Interviewer: The target is a DUF3386 family protein from an Alphaproteobacteria bacterium.

Target sequence: MRASNLALIVGTALAITTAPAEAAWKSYISKTFGFSYEAPGEVKIETGASRGQIAGPQETISYVSTEDNIRYTVTVINFAQAQAESATILGETHFMYQEGKRVLMDTFARVEPGKDSVHGRKVTVDIPNNGGRSTAAFYFNKGYLIQLEATVLPANGDYQSPDPGRFIDSIAFSPARAGEGATELKLPE

Starting nanobody, numbered sequentially: QVQLQESGGGLVQAGDSLRLSCAASGRTSSIKAMGWFRQAPGKEREFVAASGLDELYADSVKGRFTISRNNAKNTVYLQMNSLKPEDTAVYYCVAAESWDSFFHGYNGGYAYWGQGTQVTVSS

The predicted pose of the binder on its target:
Amino acid sequence: MRASNLALIVGTALAITTAPAEAAWKSYISKTFGFSYEAPGEVKIETGASRGQIAGPQETISYVSTEDNIRYTVTVINFAQAQAESATILGETHFMYQEGKRVLMDTFARVEPGKDSVHGRKVTVDIPNNGGRSTAAFYFNKGYLIQLEATVLPANGDYQSPDPGRFIDSIAFSPARAGEGATELKLPE
Amino acid sequence: QVQLQESGGGLVQAGDSLRLSCAASGRTSSIKAMGWFRQAPGKEREFVAASGLDELYADSVKGRFTISRNNAKNTVYLQMNSLKPEDTAVYYCVAAESWDSFFHGYNGGYAYWGQGTQVTVSS
Repeated sequence: MRASNLALIVGTALAITTAPAEAAWKSYISKTFGFSYEAPGEVKIETGASRGQIAGPQETISYVSTEDNIRYTVTVINFAQAQAESATILGETHFMYQEGKRVLMDTFARVEPGKDSVHGRKVTVDIPNNGGRSTAAFYFNKGYLIQLEATVLPANGDYQSPDPGRFIDSIAFSPARAGEGATELKLPE
Repeated sequence: QVQLQESGGGLVQAGDSLRLSCAASGRTSSIKAMGWFRQAPGKEREFVAASGLDELYADSVKGRFTISRNNAKNTVYLQMNSLKPEDTAVYYCVAAESWDSFFHGYNGGYAYWGQGTQVTVSS
């Protein structure tokens, strides 16, 4: 009788079948910039320039994918040659990101425990003009500002989706944390 | 500075089609994304479609609306088929200096907005 109820523990194998969303997610690694993350969809690359005043415009590289009405962006900004402190750059970035937006949550963030910790900020905002709800994290590591953002589009997006959090929390600054078969992010040509 | 000129709005019946156009002029070499938002009376402005690094649609218009661009003319089009009364709105063209700035604008420059064109769909 109780052994047949242990056959219902086979129902814990049903948790494996809940991974169709995980099958759509890929691991990405940047050996050049020293990070990895997970996101769904095909990644495309865009270059641009930052708008910060402390160090002036810096070249940006953005890795962008979209799935299920959520836009995922990882932006890399090189401040290694800037004469500004990392905390000042993080503060400017945090301030400028939330300017003109309704802040829903704003917390300190940390990746990698111990003395190798990478410190940053997480913020959730509502974007004006019904632009959606966005969760972002900003980290400064080894002269680079790494910005992650997941934006749920308002027309069709699910603000209760766990996927923005999964994306934001997937960031790692140790390449050994990248999953097996991680795709190496290309540099812009 | 970039200026946007929308056209193609009007009054139609449910089931009809319309094609919106938006031409950008001025310093257009910096524009990397173009698209459309709309605002119905008494409602918030909402995203409709964008073309740039990717092509995105609001679910309410997928399969009915198609965005396209002519980069040589710095023009974006919105082909709107099978129109419904719920599509009644002012449609705004948006042009942005990056994919990022089209949606919220911290990295990669500015987004520019047109004055809007009215689309009215009667039942």

Every structure and binding outcome here is a computer prediction, not a measurement.

The first candidate carries D54L, D59Y and Y106Q. On the target, D54 forms a salt bridge with K44, D59 hydrogen-bonds to N69 and touches N156, and Y106 contacts R51, M96 and Y97. Would you keep it or drop it?

Designer: Drop it; predicted binding suffers badly, and no reliable pose emerges. Leucine cannot form that salt bridge, which may matter, but the three mutations cannot be separated.

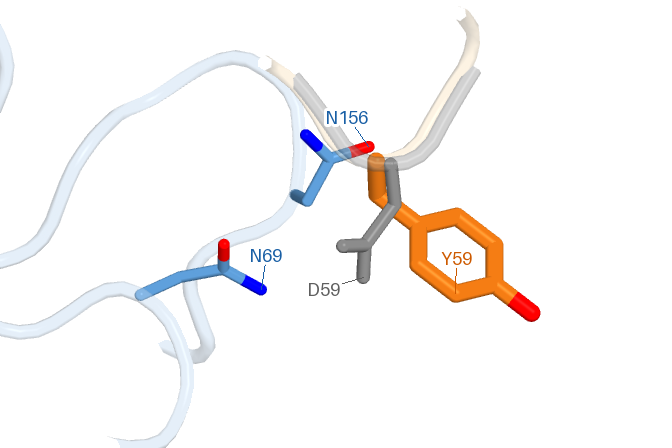
D59Y overlaid on the earlier pose near target N69 and N156, with the old side chain gray, the new one orange and target residues blue. Each close-up shows one of several predicted models, with close polar atoms joined by dashes; the discussion ignores those that don't recur across predictions.

Interviewer: Take L53N with L56F, in CDR2. L53 lies against target K44, E46 and V64, with a backbone hydrogen bond to K44, and L56 rests on target T66. Weaker than the reference, our best design so far, or stronger?

Designer: Much weaker, the prediction says, with no clear placement. Asparagine may be too polar beside target V64, or phenylalanine too bulky at 56.

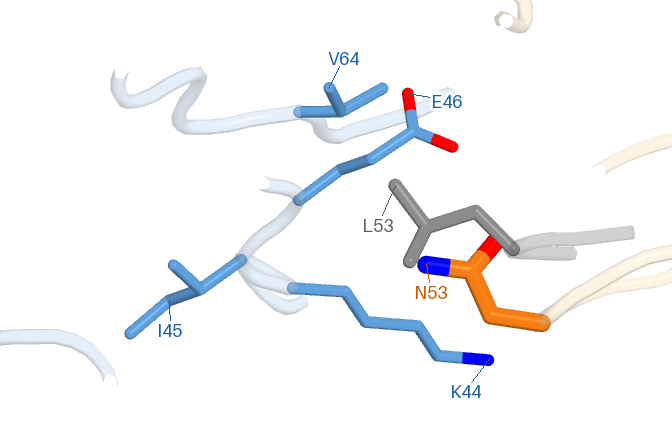
L53N overlaid on the earlier pose near target K44, E46 and V64.

Interviewer: K32 in CDR1 hydrogen-bonds to the backbone of target T47. In CDR3, H104 hydrogen-bonds to target R71 and E149 and touches I127, while Y110 grazes target R51. Are K32G, H104F and Y110V together favourable or unfavourable?

Designer: Strongly unfavourable, as modelled, and the pose is uncertain. Neither glycine nor phenylalanine can supply those side-chain hydrogen bonds, a plausible cause.

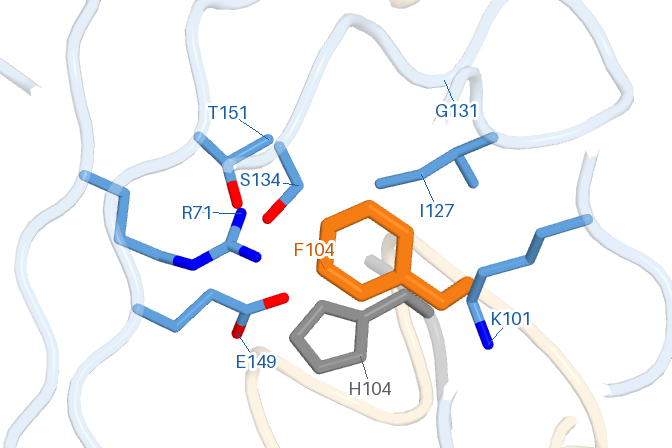
H104F overlaid on the earlier pose near target R71, I127 and E149.

Interviewer: D100 sits close to target E149, also negative, and Y110 only brushes target R51. My colleague thinks D100V with Y110E binds more poorly than the reference. Is that true?

Designer: No, it is predicted to bind more strongly and becomes the reference. V100 rests on target T73, and its backbone hydrogen-bonds to target E46 and R71. E110 makes no lasting contact. The binder's W99 gains a backbone bond to target R71, though other CDR3 bonds to R71, R51 and A49 go. Relief of charge repulsion is the likely reason, although D100V is not tested alone.

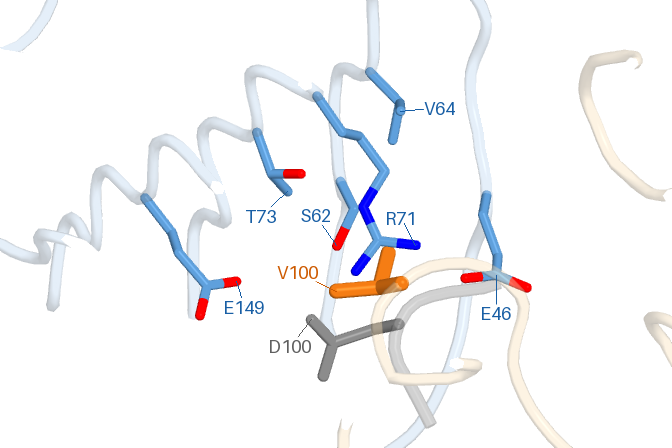
D100V with target E46, R71, T73 and E149.

Interviewer: W99's backbone bonds to target E46 and R71. H104 now touches target Y97, K101 and I127 and hydrogen-bonds to E149. Should W99Q with H104V go into affinity maturation?

Designer: No; it seems to undermine predicted binding. Q99 keeps the bond to target E46 but merely touches R71, and V100 also loses its R71 bond. V104 contacts target Y97, I127 and E149 without a hydrogen bond. The binder's D54 gains a salt bridge to target R71, apparently too little to offset the looser loop.

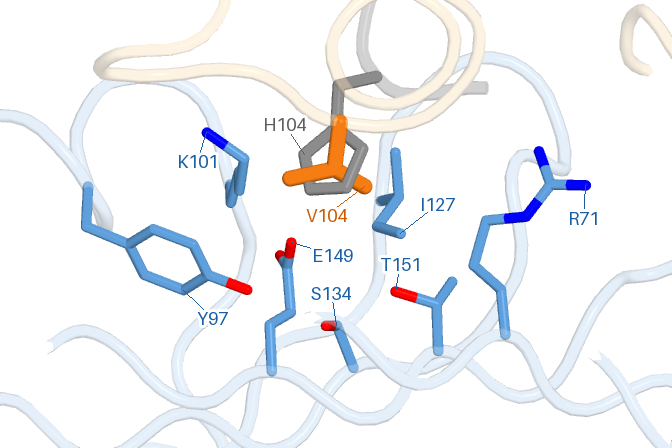
H104V with target Y97, K101, I127 and E149.

Interviewer: From the same reference, with the same contacts at both positions, take W99K with H104V. Keep or drop?

Designer: Drop it; computed binding falls sharply, with no dependable pose. Only lysine in place of glutamine distinguishes this from the previous candidate, so a positive charge near target R71 may be the added problem.

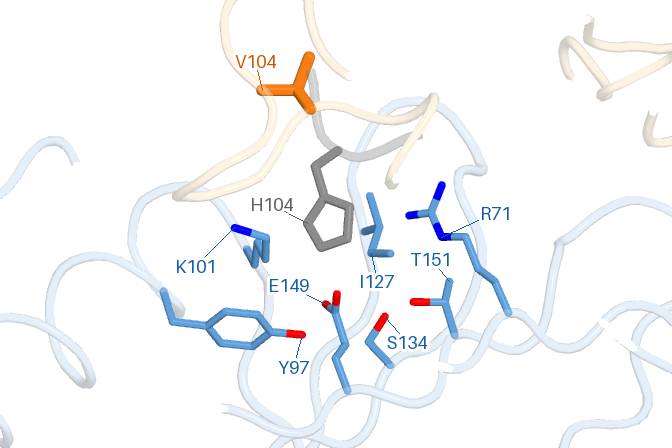
H104V overlaid on the earlier pose near target R71, Y97, I127 and E149.

Interviewer: Next is L56T with H104Y. L56 lies against target T66 and L153, and H104 still bonds to target E149 beside I127. Weaker or stronger?

Designer: Far weaker, by prediction, and the binder finds no settled position. Threonine offers less hydrophobic surface, and tyrosine may crowd the histidine's site. Either could be responsible.

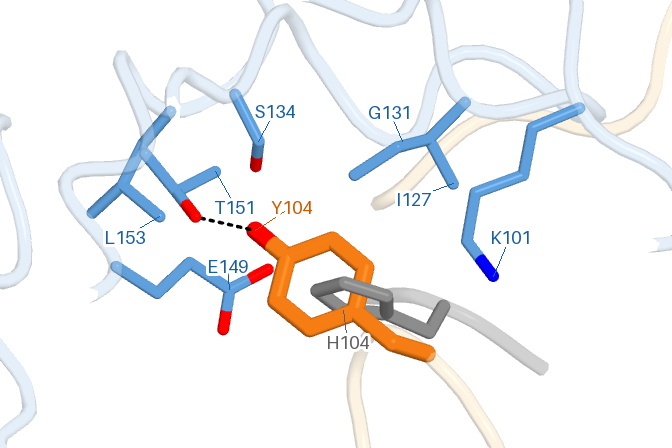
H104Y near target K101, I127 and E149.

Interviewer: F103 rests on target L153, and Y106 has no stable contact in this reference. State whether F103L with Y106V is favourable or unfavourable.

Designer: Favourable in the prediction, so both carry forward. L103 lightly brushes target R71, I127, P128, G131 and L153, while V106 has no persistent partner. Elsewhere, D54 gains a hydrogen bond to target T66, and H104 settles against target E149. Smaller side chains may let the loop seat better, but their own contacts don't explain the gain.

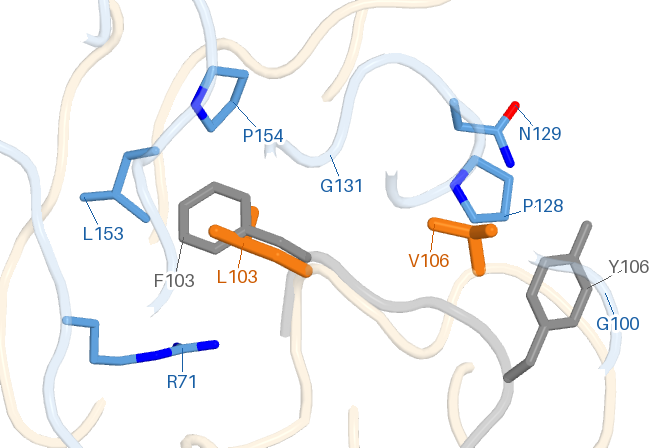
F103L and Y106V with target R71, P128, G131 and L153.

Interviewer: Consider L53D, D59Y and W99F. On the target, L53 contacts K44 and V64, D59 touches N156, and W99's backbone bonds to E46 and R71. My colleague expects poorer binding. Your opinion?

Designer: The prediction agrees, by a wide margin, and yields no trustworthy pose. Aspartate puts a charge against hydrophobic target V64, which could be costly, though the other mutations may contribute.

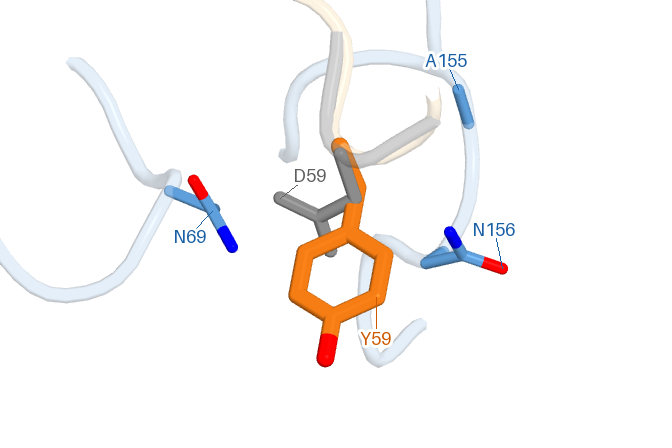
D59Y overlaid on the earlier pose near target N69, A155 and N156.

Interviewer: L53 has those same contacts, D54 pairs with target K44 and hydrogen-bonds to T66, and V106 has no regular partner. Should L53D, D54P and V106S go into maturation?

Designer: No; they seem to undermine modelled binding severely, leaving the pose unresolved. Proline removes the salt bridge and constrains the backbone, and an aspartate one position earlier apparently cannot stand in.

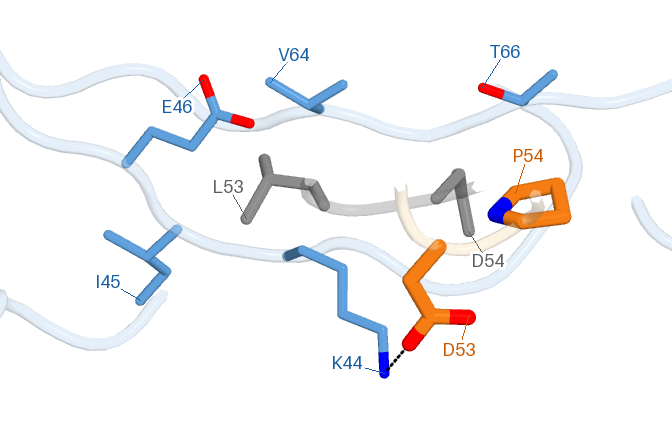
D54P and L53D near target K44, V64 and T66.

Interviewer: Now D59E, S101G and A111D. D59 touches target N156, while S101 and A111 make no consistent contact. Would you keep these?

Designer: Keep them; predicted binding improves, and this is the new reference. E59 rests on target A155, while G101 and D111 stay out of steady contact. F102 gains a backbone bond to target R71. H104 trades target E149 for a backbone bond to K101 and contact with P128. Glycine may let CDR3 bend into this arrangement, but no mutation can be credited individually.

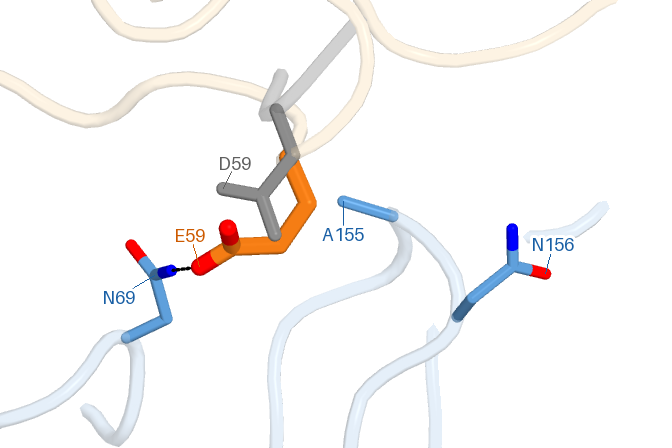
D59E with target N69, A155 and N156.

Interviewer: F102 has that backbone bond to target R71, and N107 touches target S50 and hydrogen-bonds to Q147. Is F102L with N107H weaker or stronger?

Designer: Weaker, most likely, going by the prediction. L102 loses steady contact, and H107 only skims target A49, R51, T60, S62 and T75. Losing the hydrogen bonds to target R71 and Q147 probably explains it.

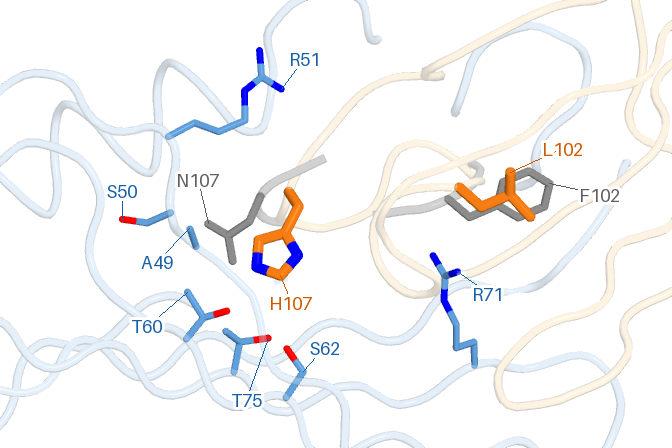
N107H and F102L with target A49, S50, R51 and R71.

Interviewer: Y57 grazes target N69 and A155, and N107 still bonds to target Q147. Is Y57F with N107F favourable or unfavourable?

Designer: Unfavourable, as computed. F57 just brushes target N69. F107 lies against target T75, I77 and Q147 without the hydrogen bond, and the binder's V106 loses its hold on target E149. Both replacements at 107 suggest that a ring is a poor substitute for the small amide.

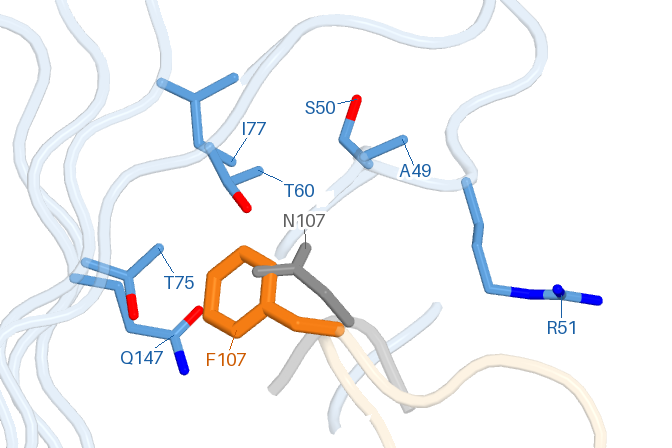
N107F with target T75, I77 and Q147.

Interviewer: W99 and V100 both make backbone bonds to target E46 and R71, and V100 touches T73. In this reference, V106 lies against target Y97, Q147 and E149, with a backbone bond to E149. Is my colleague right that W99Y, V100S and V106Y bind more poorly?

Designer: Yes, far more poorly by prediction, with no convincing pose. Serine gives up valine's hydrophobic packing, and tyrosine, present at 106 originally, may no longer fit the rearranged loop. The cause remains uncertain.

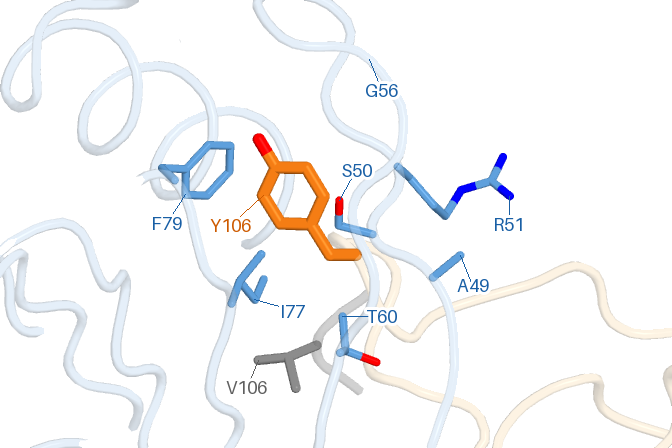
V106Y overlaid on the earlier pose near target S50, R51 and I77.

Interviewer: D54 pairs with target K44 and bonds to T66, and V100 holds target E46, R71 and T73. Should D54H with V100N go into maturation?

Designer: No; predicted binding drops steeply. H54 bonds to the backbone of target E42 and touches K44, V64, S65 and T66, but the salt bridge is gone. N100 keeps the backbone bonds and adds a hydrogen bond to target T73. Elsewhere, K32 and S98 lose their bonds to target T47 and E46. The new contacts apparently cannot repay those losses.

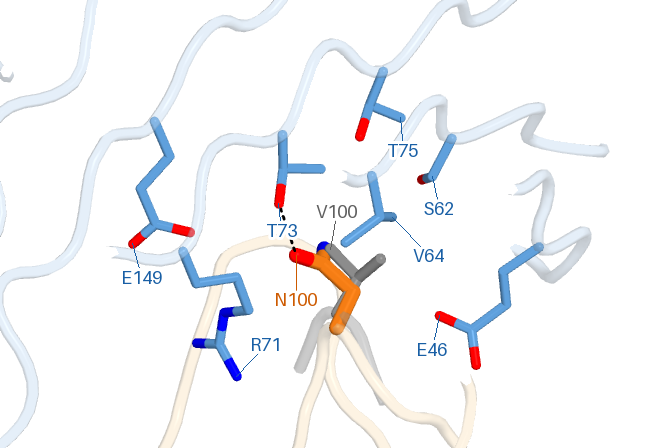
V100N with target E46, R71 and T73.

Interviewer: Which design comes out best overall?

Designer: The one carrying D59E, D100V, S101G, F103L, Y106V, Y110E and A111D. It is predicted to bind far better than the start, with a confidently modelled interface.

Final sequence: QVQLQESGGGLVQAGDSLRLSCAASGRTSSIKAMGWFRQAPGKEREFVAASGLDELYAESVKGRFTISRNNAKNTVYLQMNSLKPEDTAVYYCVAAESWVGFLHGVNGGEDYWGQGTQVTVSS

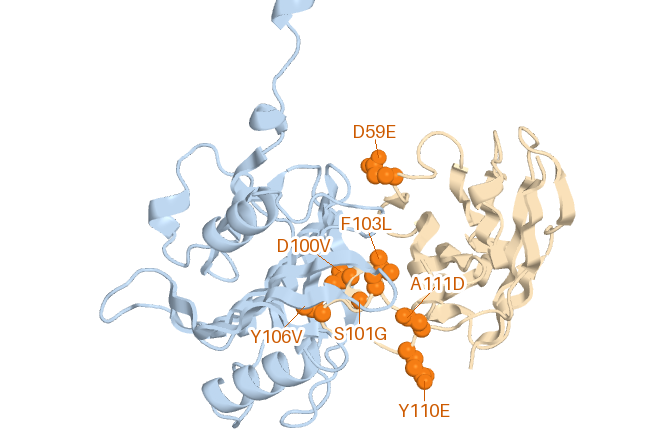
The final complex, with the target pale blue, the binder pale orange and side chains that differ from the start as orange spheres.

Interviewer: What does this target want from a binder?

Designer: The predictions favor a CDR3 whose backbone at 99, 100 and 102 hydrogen-bonds to target R71, with 99 and 100 also reaching E46. They favor tryptophan at 99, a small hydrophobic valine at 100 against target T73, and histidine at 104 beside target K101, I127 and P128. Compact valine suits 106, against target Y97 and E149, and asparagine at 107 supplies a hydrogen bond to target Q147.

In CDR2, they favor leucines at 53 and 56, against target V64 and L153, and aspartate at 54 for target K44 and T66. In CDR1, K32 holds the backbone of target T47.

They argue against losing the salt bridge at 54, polar side chains at 53 or 100, lysine at 99, and larger rings at 104 or 107. Because every candidate combines mutations, most of these preferences are inferences.